# Antibody Fv variants against a PRC-barrel domain protein

Target, a PRC-barrel domain protein from Bacillaceae (residues unprefixed): MRTFSLLKGLPVYELKSGEKIGDIYDLNISSSGIVKGILIKNGDFFRKSYMIRIENITDFGLDGVMVQDKKVLEPINSPDYTLEHKQSLTGKMIMSNKGDKLGLLEDVYFLEEMGTIVGYELTDGFFSDITEGKRVVKTADPPAIGKDAIIVNVKTT

Starting Fv (heavy chain H:, light chain L:, each numbered sequentially): VH: QVQLVQSGAEVKKPGSSVKVSCKASGGTSIVYSIHWVRQAPGQGLEWMGGIFINFEVPDYNQRFKGRVTITADESTSTAYMELSSLRSEDTAVYYCARSDKVHFQGTIFDYWGQGTLVTVSS VL: DIVMTQTPLSLSVTPGQPASISCRSSQSLQYATGEIILHWYLQKPGQSPQLLIYFASKRASGVPDRFSGSGSGTDFTLKISRVEAEDVGVYYCMQSRQRPPTFGQGTKLEIK

The predicted pose of the binder on its target:
Amino acid sequence: MRTFSLLKGLPVYELKSGEKIGDIYDLNISSSGIVKGILIKNGDFFRKSYMIRIENITDFGLDGVMVQDKKVLEPINSPDYTLEHKQSLTGKMIMSNKGDKLGLLEDVYFLEEMGTIVGYELTDGFFSDITEGKRVVKTADPPAIGKDAIIVNVKTT
Amino acid sequence: QVQLVQSGAEVKKPGSSVKVSCKASGGTSIVYSIHWVRQAPGQGLEWMGGIFINFEVPDYNQRFKGRVTITADESTSTAYMELSSLRSEDTAVYYCARSDKVHFQGTIFDYWGQGTLVTVSS
Amino acid sequence: DIVMTQTPLSLSVTPGQPASISCRSSQSLQYATGEIILHWYLQKPGQSPQLLIYFASKRASGVPDRFSGSGSGTDFTLKISRVEAEDVGVYYCMQSRQRPPTFGQGTKLEIK
Repeated sequence: MRTFSLLKGLPVYELKSGEKIGDIYDLNISSSGIVKGILIKNGDFFRKSYMIRIENITDFGLDGVMVQDKKVLEPINSPDYTLEHKQSLTGKMIMSNKGDKLGLLEDVYFLEEMGTIVGYELTDGFFSDITEGKRVVKTADPPAIGKDAIIVNVKTT
Repeated sequence: QVQLVQSGAEVKKPGSSVKVSCKASGGTSIVYSIHWVRQAPGQGLEWMGGIFINFEVPDYNQRFKGRVTITADESTSTAYMELSSLRSEDTAVYYCARSDKVHFQGTIFDYWGQGTLVTVSS
Repeated sequence: DIVMTQTPLSLSVTPGQPASISCRSSQSLQYATGEIILHWYLQKPGQSPQLLIYFASKRASGVPDRFSGSGSGTDFTLKISRVEAEDVGVYYCMQSRQRPPTFGQGTKLEIK
């Protein structure tokens, strides 16, 4: 299990050569709430951005992410979501399917094997809630990602 | 402040199963994991596996993957370890331990339960 | 699996004297940011293990400053500057750099 905050800024290496091929700057998240891949910036001066699909990552280390071959780099073509960049999800309101405001999205917890999001890290947007800190809401079903909010199904039992 | 309270000692026959519980209380971390570490008489410590209670996401030591099942109940803050097909070599004290790290790599066992003696004899 | 090897397996120390315990890993435990994923636990007689040192050199809350950890790469040391009667027990190093987490065999510390 990983969060984006733990991956952010980590290098990506090609195992075949030992070459560093870029640094992680965001996640590509599908409209169904699955981490499809990591977004990396190449090490060049005019840094070019690429996507690496989750299934093409060989190993998630604590100090770097490994791929077998840099051929797994893809152009970023899809208007999917990110956490901090285009179609940004960070700071969106998370709401229950019953209309309760749960908090503002801070981070996601996902499984490395398939990119399944298992929970959302939330922050309270108001001063009175700051002292209680961040909260985590587990997800049971795919979310509904909208323009203004993310609707999650929460189990009542 | 954090307390881990385990279920009591058990005596089992070879070929049976045992299920040990670990109830967590206290602490300020919202996401945490419970790990199972066993100690055979006069022996060292061996990690069996762990689970994030909040997400019910387990991880196992491959030495036990066919015999150990780790589960959790978030509503009671309780983790469970079930070891099947018991052998005399499984006689040990079974500890639960808590980590406040988000992932199993880099984990630190800050808090430990009192231990549960499981005796396997015919 | 990363093998953790402790030396000595047993030692007897006169109260007030220093003690030193070594731990060696079969692979480097160093994180790219410089952190070392090596921890020390003490199991006092009849008790559960308790955390002493994490990330090679950081003392856990409530651990006296006579305990110190050091090392890098594959070689690590736990030192007790002045051994006290309450320090008796078995000391374990543990790595969590790579799955599964693994422990050393333990070092039993006794008072002469």

All structures and binding outcomes here are computer predictions, not measurements.

## Trial 1

H:G106T + L:Y31R decreases predicted affinity relative to the starting design, the first parent. Originally, H:Gly106 in CDR-H3 grazes target Leu62, and L:Tyr31 in CDR-L1 rests against the loop residues Leu62 and Asp63. The variant cannot be placed reliably, and neither mutation can be blamed alone.

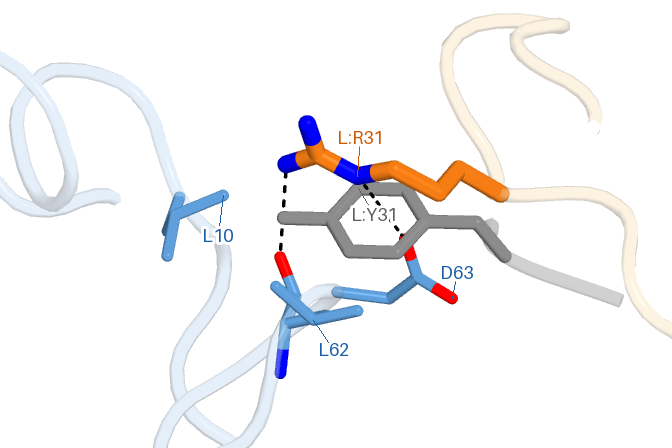
L:Y31R near target Leu10, Leu62 and Asp63, with the old side chain gray, the new one orange and the target blue. The close-ups each come from a single predicted structure, whose polar contacts are dashed; the text follows the consensus of the predictions, so the two can differ.

## Trial 2

H:F55V + H:Q105M scores far below the parent. H:Phe55 in CDR-H2 contacts Met1 and the strand residues Tyr109, Val118, Gly119, Val136 and Lys138, while H:Gln105 in CDR-H3 hydrogen-bonds to Arg2. The new contacts are uncertain, but valine probably underfills the strand surface, and methionine lacks glutamine's hydrogen-bonding amide.

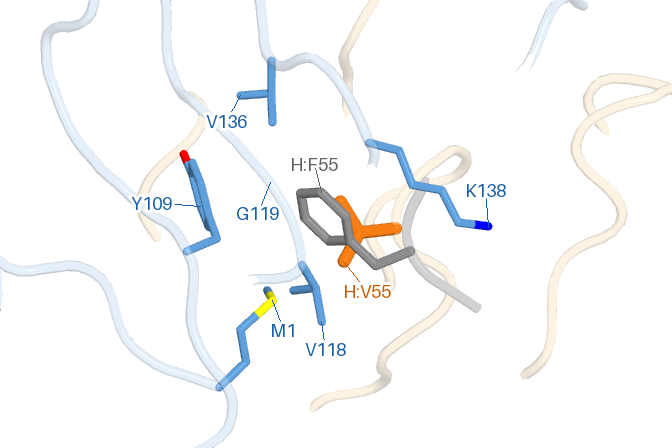
H:F55V among target Met1, Tyr109, Val118 and Val136.

## Trial 3

H:G106R makes binding less likely, by the model. No dependable complex emerges. Since threonine here also accompanied a loss, the position beside Leu62 may need glycine's small size or backbone flexibility.

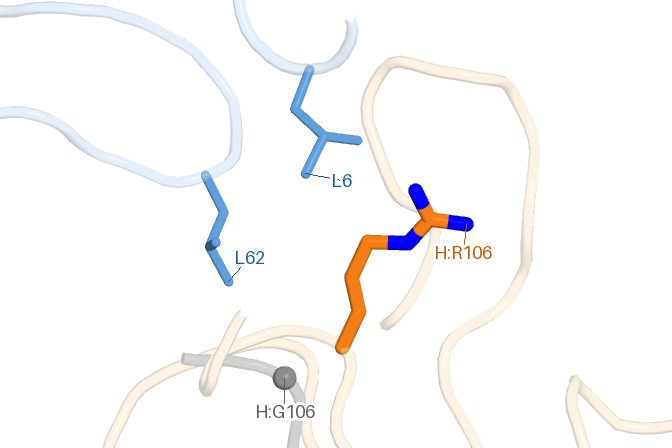
H:G106R beside target Leu6 and Leu62.

## Trial 4

H:H103V + L:A32S gives a predicted loss. In the parent, H:His103 in CDR-H3 lies against Leu6 and Leu62, and L:Ala32 in CDR-L1 just reaches Asp63. Valine may not replace the ring's contacts, though the variant's placement is unresolved and serine could also contribute.

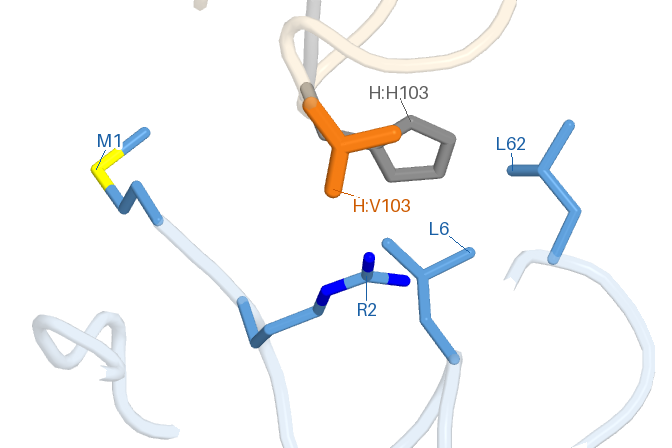
H:H103V with target Met1, Arg2, Leu6 and Leu62.

## Trial 5

With H:V102I + L:A32T, predicted affinity decreases. H:Val102 in CDR-H3 sits against Leu6 and Tyr109, and L:Ala32 borders Asp63. Both mutations add a little bulk, but without a trustworthy structure, crowding is only a guess.

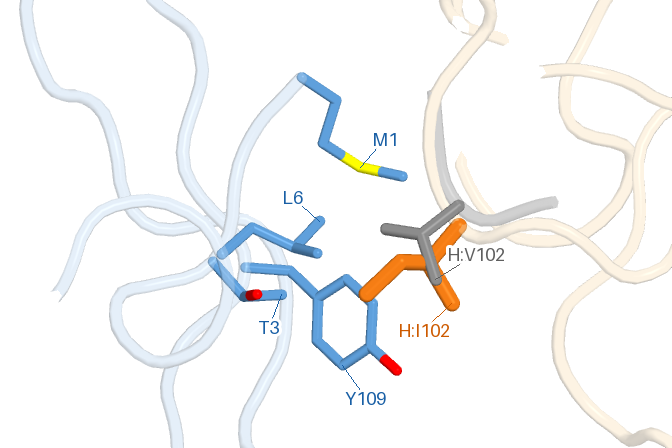
H:V102I near target Met1, Thr3, Leu6 and Tyr109.

## Trial 6

L:Y31H + L:R97N scores below the parent. Both original residues engage Asp63: L:Tyr31 by packing, and L:Arg97 in CDR-L3 through a salt bridge. The new arrangement is uncertain, but neutral asparagine cannot preserve that charge pair, which plausibly contributes.

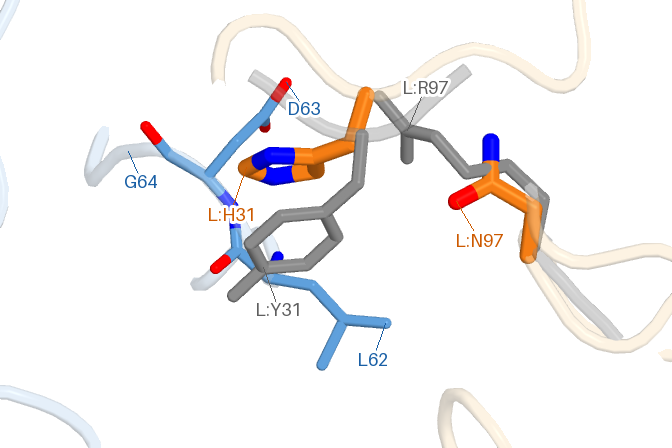
L:Y31H + L:R97N overlaid on the parent's pose, near target Leu62, Asp63 and Gly64.

## Trial 7

L:A32L increases predicted affinity, and the variant becomes the parent. Alanine only brushed Asp63, whereas leucine reaches Met66. The longer side chain probably helps by burying nonpolar surface against the methionine, something the earlier serine and threonine are less suited to do.

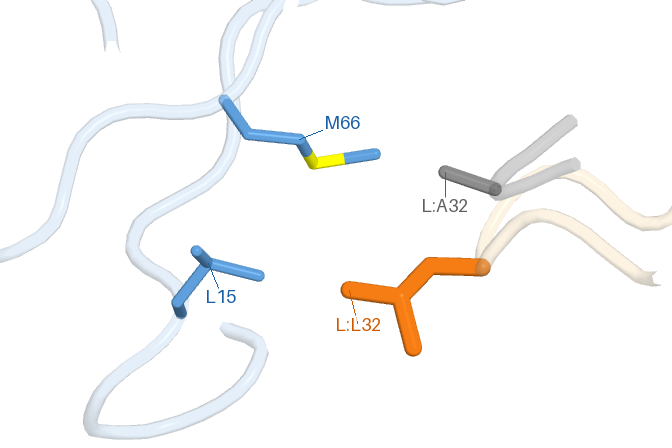
L:A32L near target Leu15 and Met66, with the previous binder overlaid on the new pose.

## Trial 8

H:F52Y + H:F55Y produces a large predicted loss. Both CDR-H2 phenylalanines touch Met1, and H:Phe55 also covers the strand surface around Val118. Added hydroxyls may be hard to accommodate in this largely nonpolar site, although the model offers no reliable geometry to check.

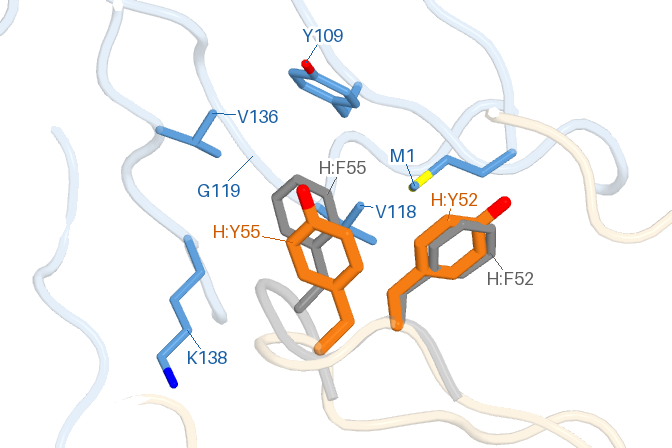
H:F52Y + H:F55Y overlaid on the parent's pose, near target Met1, Tyr109 and Val118.

## Trial 9

H:H103T + H:Q105P is much less likely to bind, by the model. In the current parent, H:His103 contacts Arg2 and Leu62, and H:Gln105 hydrogen-bonds to Arg2 and Asp59. Proline removes the side-chain amide and could distort CDR-H3, but the variant's position is uncertain and the two effects are not separated.

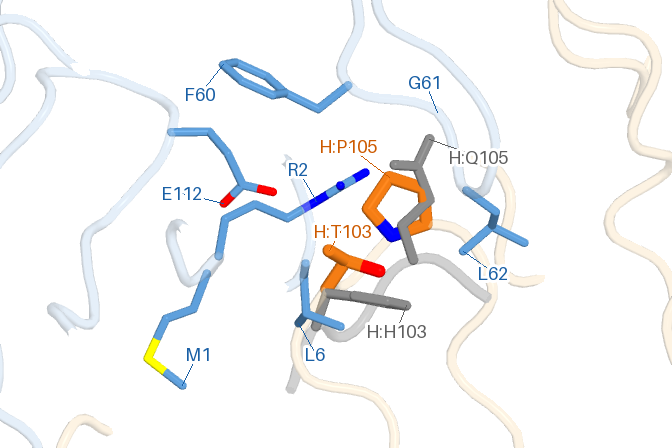
H:H103T + H:Q105P near target Arg2, Leu6, Phe60 and Leu62.

## Trial 10

H:N54F + H:H103T yields a predicted gain, and both mutations carry forward. H:Asn54 in CDR-H2 scarcely met Lys138; phenylalanine lies along Val136, Val137 and Lys138, with a backbone hydrogen bond to the lysine. H:Thr103 gives up histidine's Leu62 contact but hydrogen-bonds to Arg2.

Elsewhere, L:Tyr31 regains Leu62 and Asp63, L:Thr33 trades its Tyr13 contact for a hydrogen bond to Asp63, and H:Val102 loses Met1 and Arg2. Either mutation could drive the gain, but threonine's acceptance here points to proline as the likelier problem in trial 9.

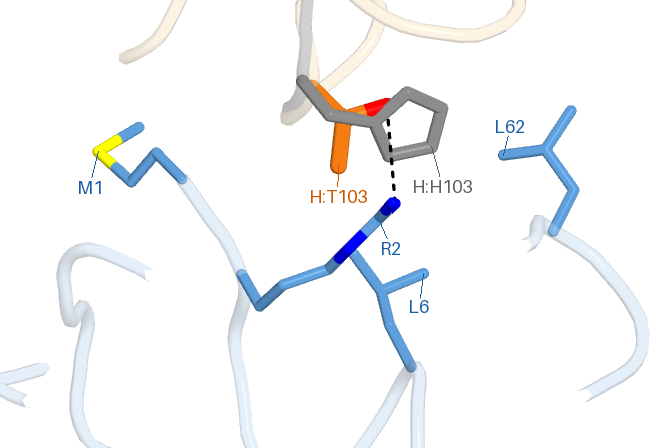
H:H103T with target Met1, Arg2, Leu6 and Leu62.

## Trial 11

H:F55Q sharply decreases predicted affinity. A flexible polar side chain replaces the ring that spanned Met1, Tyr109, Val118 and their neighbours, and the model finds no convincing complex. Together with the valine and tyrosine variants, this suggests a site closely matched to phenylalanine's shape and hydrophobicity.

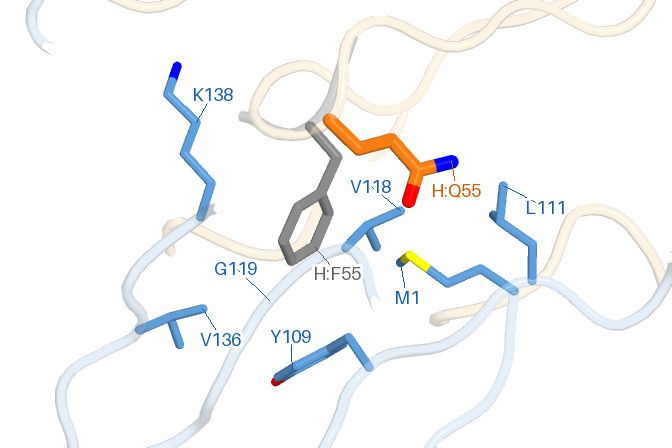
H:F55Q overlaid on the parent's pose, among target Met1, Tyr109, Val118 and Val136.

## Trial 12

H:Q105F scores far below the parent. Glutamine's hydrogen bond to Arg2 disappears, and phenylalanine only skims Phe60 and Leu62. L:Thr33 also loses its bond to Asp63. New contacts, from L:Thr33 to Tyr13 and L:Phe55 to Leu62, apparently cannot replace these polar interactions.

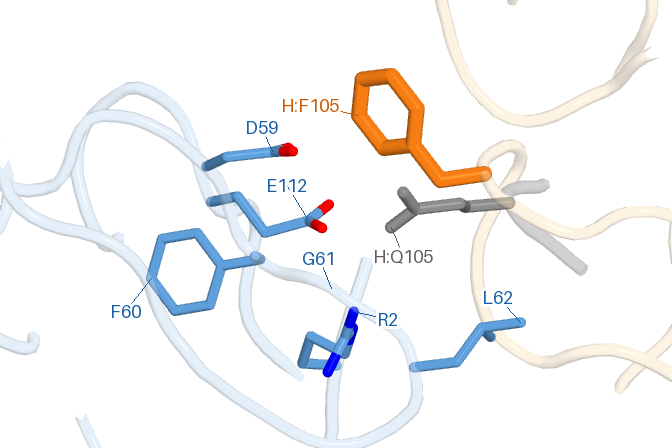
H:Q105F near target Arg2, Asp59, Phe60 and Leu62.

## Trial 13

For H:F52D + L:Y31F, the predicted loss is large. Aspartate puts a charge where H:Phe52 met the nonpolar Met1, while L:Phe31 removes only a hydroxyl beside Leu62 and Asp63. The charge seems the likelier cause, but it is not tested alone and the new contacts are unknown.

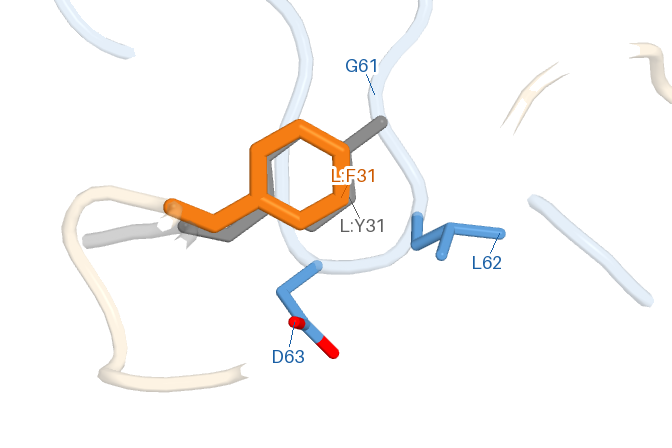
L:Y31F beside target Gly61, Leu62 and Asp63.

## Trial 14

H:F54Y + L:Y31L scores above the parent and replaces it. H:Tyr54 drops the Val137 contact but hydrogen-bonds to the backbone of both Val136 and Lys138, which may secure it along the strand. L:Leu31 keeps the Leu62 and Asp63 contacts, so a ring appears unnecessary there.

Nearby contacts shift too: H:Thr103 moves its packing from Arg2 to Leu6, H:Gln105 bonds to the Phe60 backbone, L:Leu32 exchanges Tyr13 for Asp63, and H:Phe55 loses Gly119. The gain cannot be assigned to one mutation.

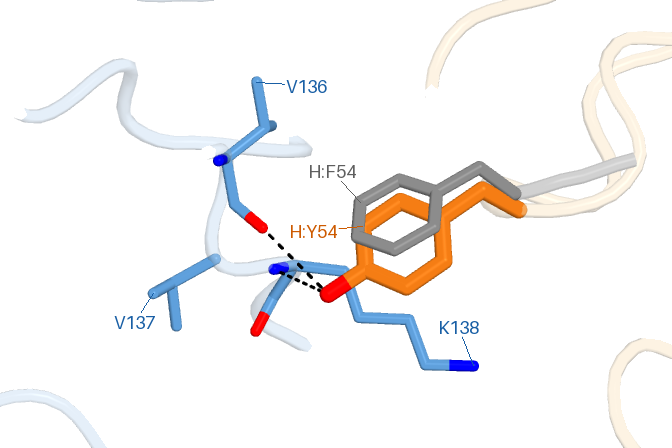
H:F54Y along target Val136, Val137 and Lys138.

## Trial 15

H:V31Y + H:T103Y greatly decreases predicted affinity. In CDR-H1, H:Tyr31 gains hydrogen bonds to the Lys134 and Val136 backbone but loses valine's Tyr109 contact. H:Tyr103 retains Leu6 while forfeiting threonine's hydrogen bonds to Arg2 and the Met1 backbone. H:Tyr54 and H:Phe55 each lose an interaction with Lys138, suggesting that the added bulk disturbs CDR-H2.

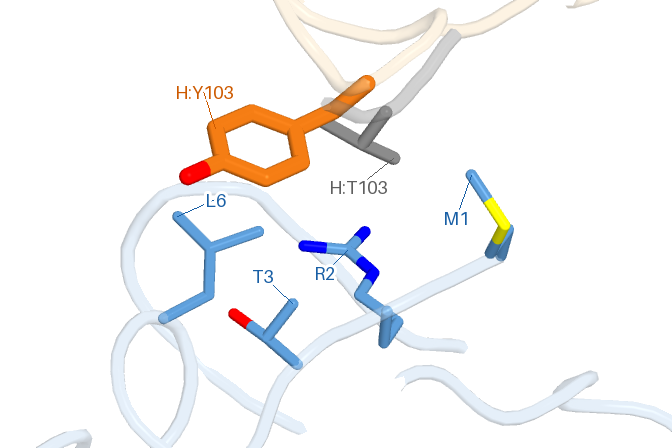
H:T103Y near target Met1, Arg2, Thr3 and Leu6.

## Trial 16

The model rates H:Y54I + H:T103W far less likely to bind. H:Ile54 touches only Val136, without tyrosine's bonds to the strand backbone. H:Trp103 contacts Arg2, Leu6 and Leu62 but makes none of threonine's hydrogen bonds. Nonpolar contact seems a poor substitute for hydrogen bonding at one or both sites.

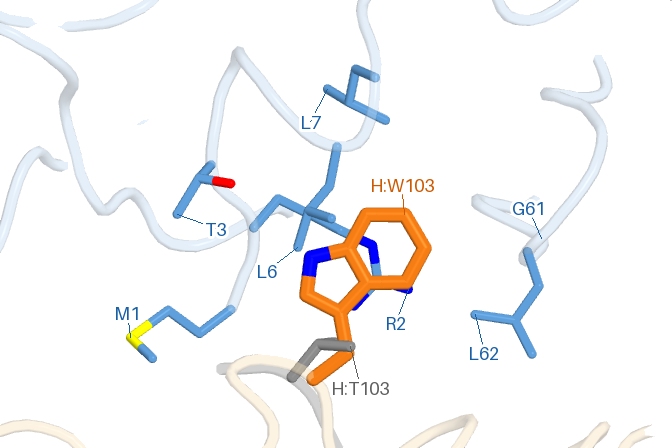
H:T103W among target Met1, Arg2, Leu6 and Leu62.

## Trial 17

H:Y54F + H:T103D results in a predicted loss. H:Phe54 keeps the packing and a backbone hydrogen bond to Lys138, but not the bond to Val136. H:Asp103 forms a salt bridge with Arg2 while losing Met1 and Leu6. The new charge pair apparently does not offset what the two mutations remove.

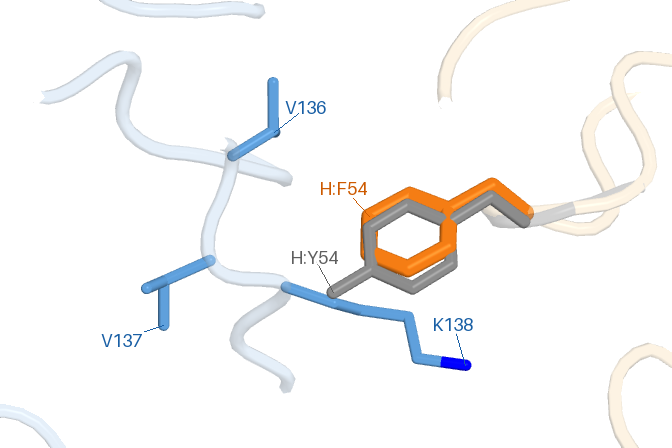
H:Y54F along target Val136, Val137 and Lys138.

## Final design and target preferences

The best design comes from trial 14. It differs from the start by H:N54Y + H:H103T + L:Y31L + L:A32L, has much higher predicted affinity, and forms a confidently modelled interface.

Final Fv: VH: QVQLVQSGAEVKKPGSSVKVSCKASGGTSIVYSIHWVRQAPGQGLEWMGGIFIYFEVPDYNQRFKGRVTITADESTSTAYMELSSLRSEDTAVYYCARSDKVTFQGTIFDYWGQGTLVTVSS VL: DIVMTQTPLSLSVTPGQPASISCRSSQSLQLLTGEIILHWYLQKPGQSPQLLIYFASKRASGVPDRFSGSGSGTDFTLKISRVEAEDVGVYYCMQSRQRPPTFGQGTKLEIK

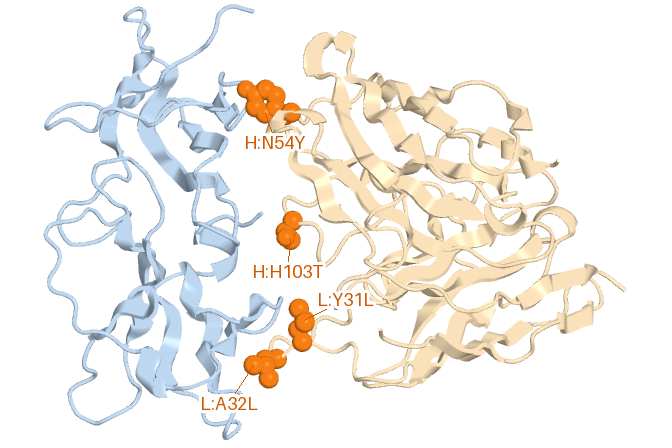
The final complex, with the target pale blue, the binder pale orange and side chains that differ from the start as orange spheres.

On the target's strands, the predictions favor two aromatic residues: H:Phe55 against Tyr109, Val118 and Val136, and H:Tyr54 hydrogen-bonded to the backbone. Nonpolar H:Ile30, H:Val31, H:Phe52, H:Val57 and H:Val102 supply the surrounding contacts, and framework H:Glu74 pairs with Lys138.

Near the target's N-terminus, they favor neutral hydrogen-bonding side chains, with H:Thr103 and H:Gln105 both engaging Arg2. At the Leu62–Asp63 loop, they favor leucine at L:32, accept it at L:31, and retain the L:Arg97 salt bridge.

The clearest changes to avoid, each modelled alone, are glutamine at H:55, phenylalanine at H:105 and arginine at H:106. Paired mutations argue more tentatively against valine or tyrosine at H:55, a negative charge at H:52, large aromatics at H:103 and removing the charge at L:97.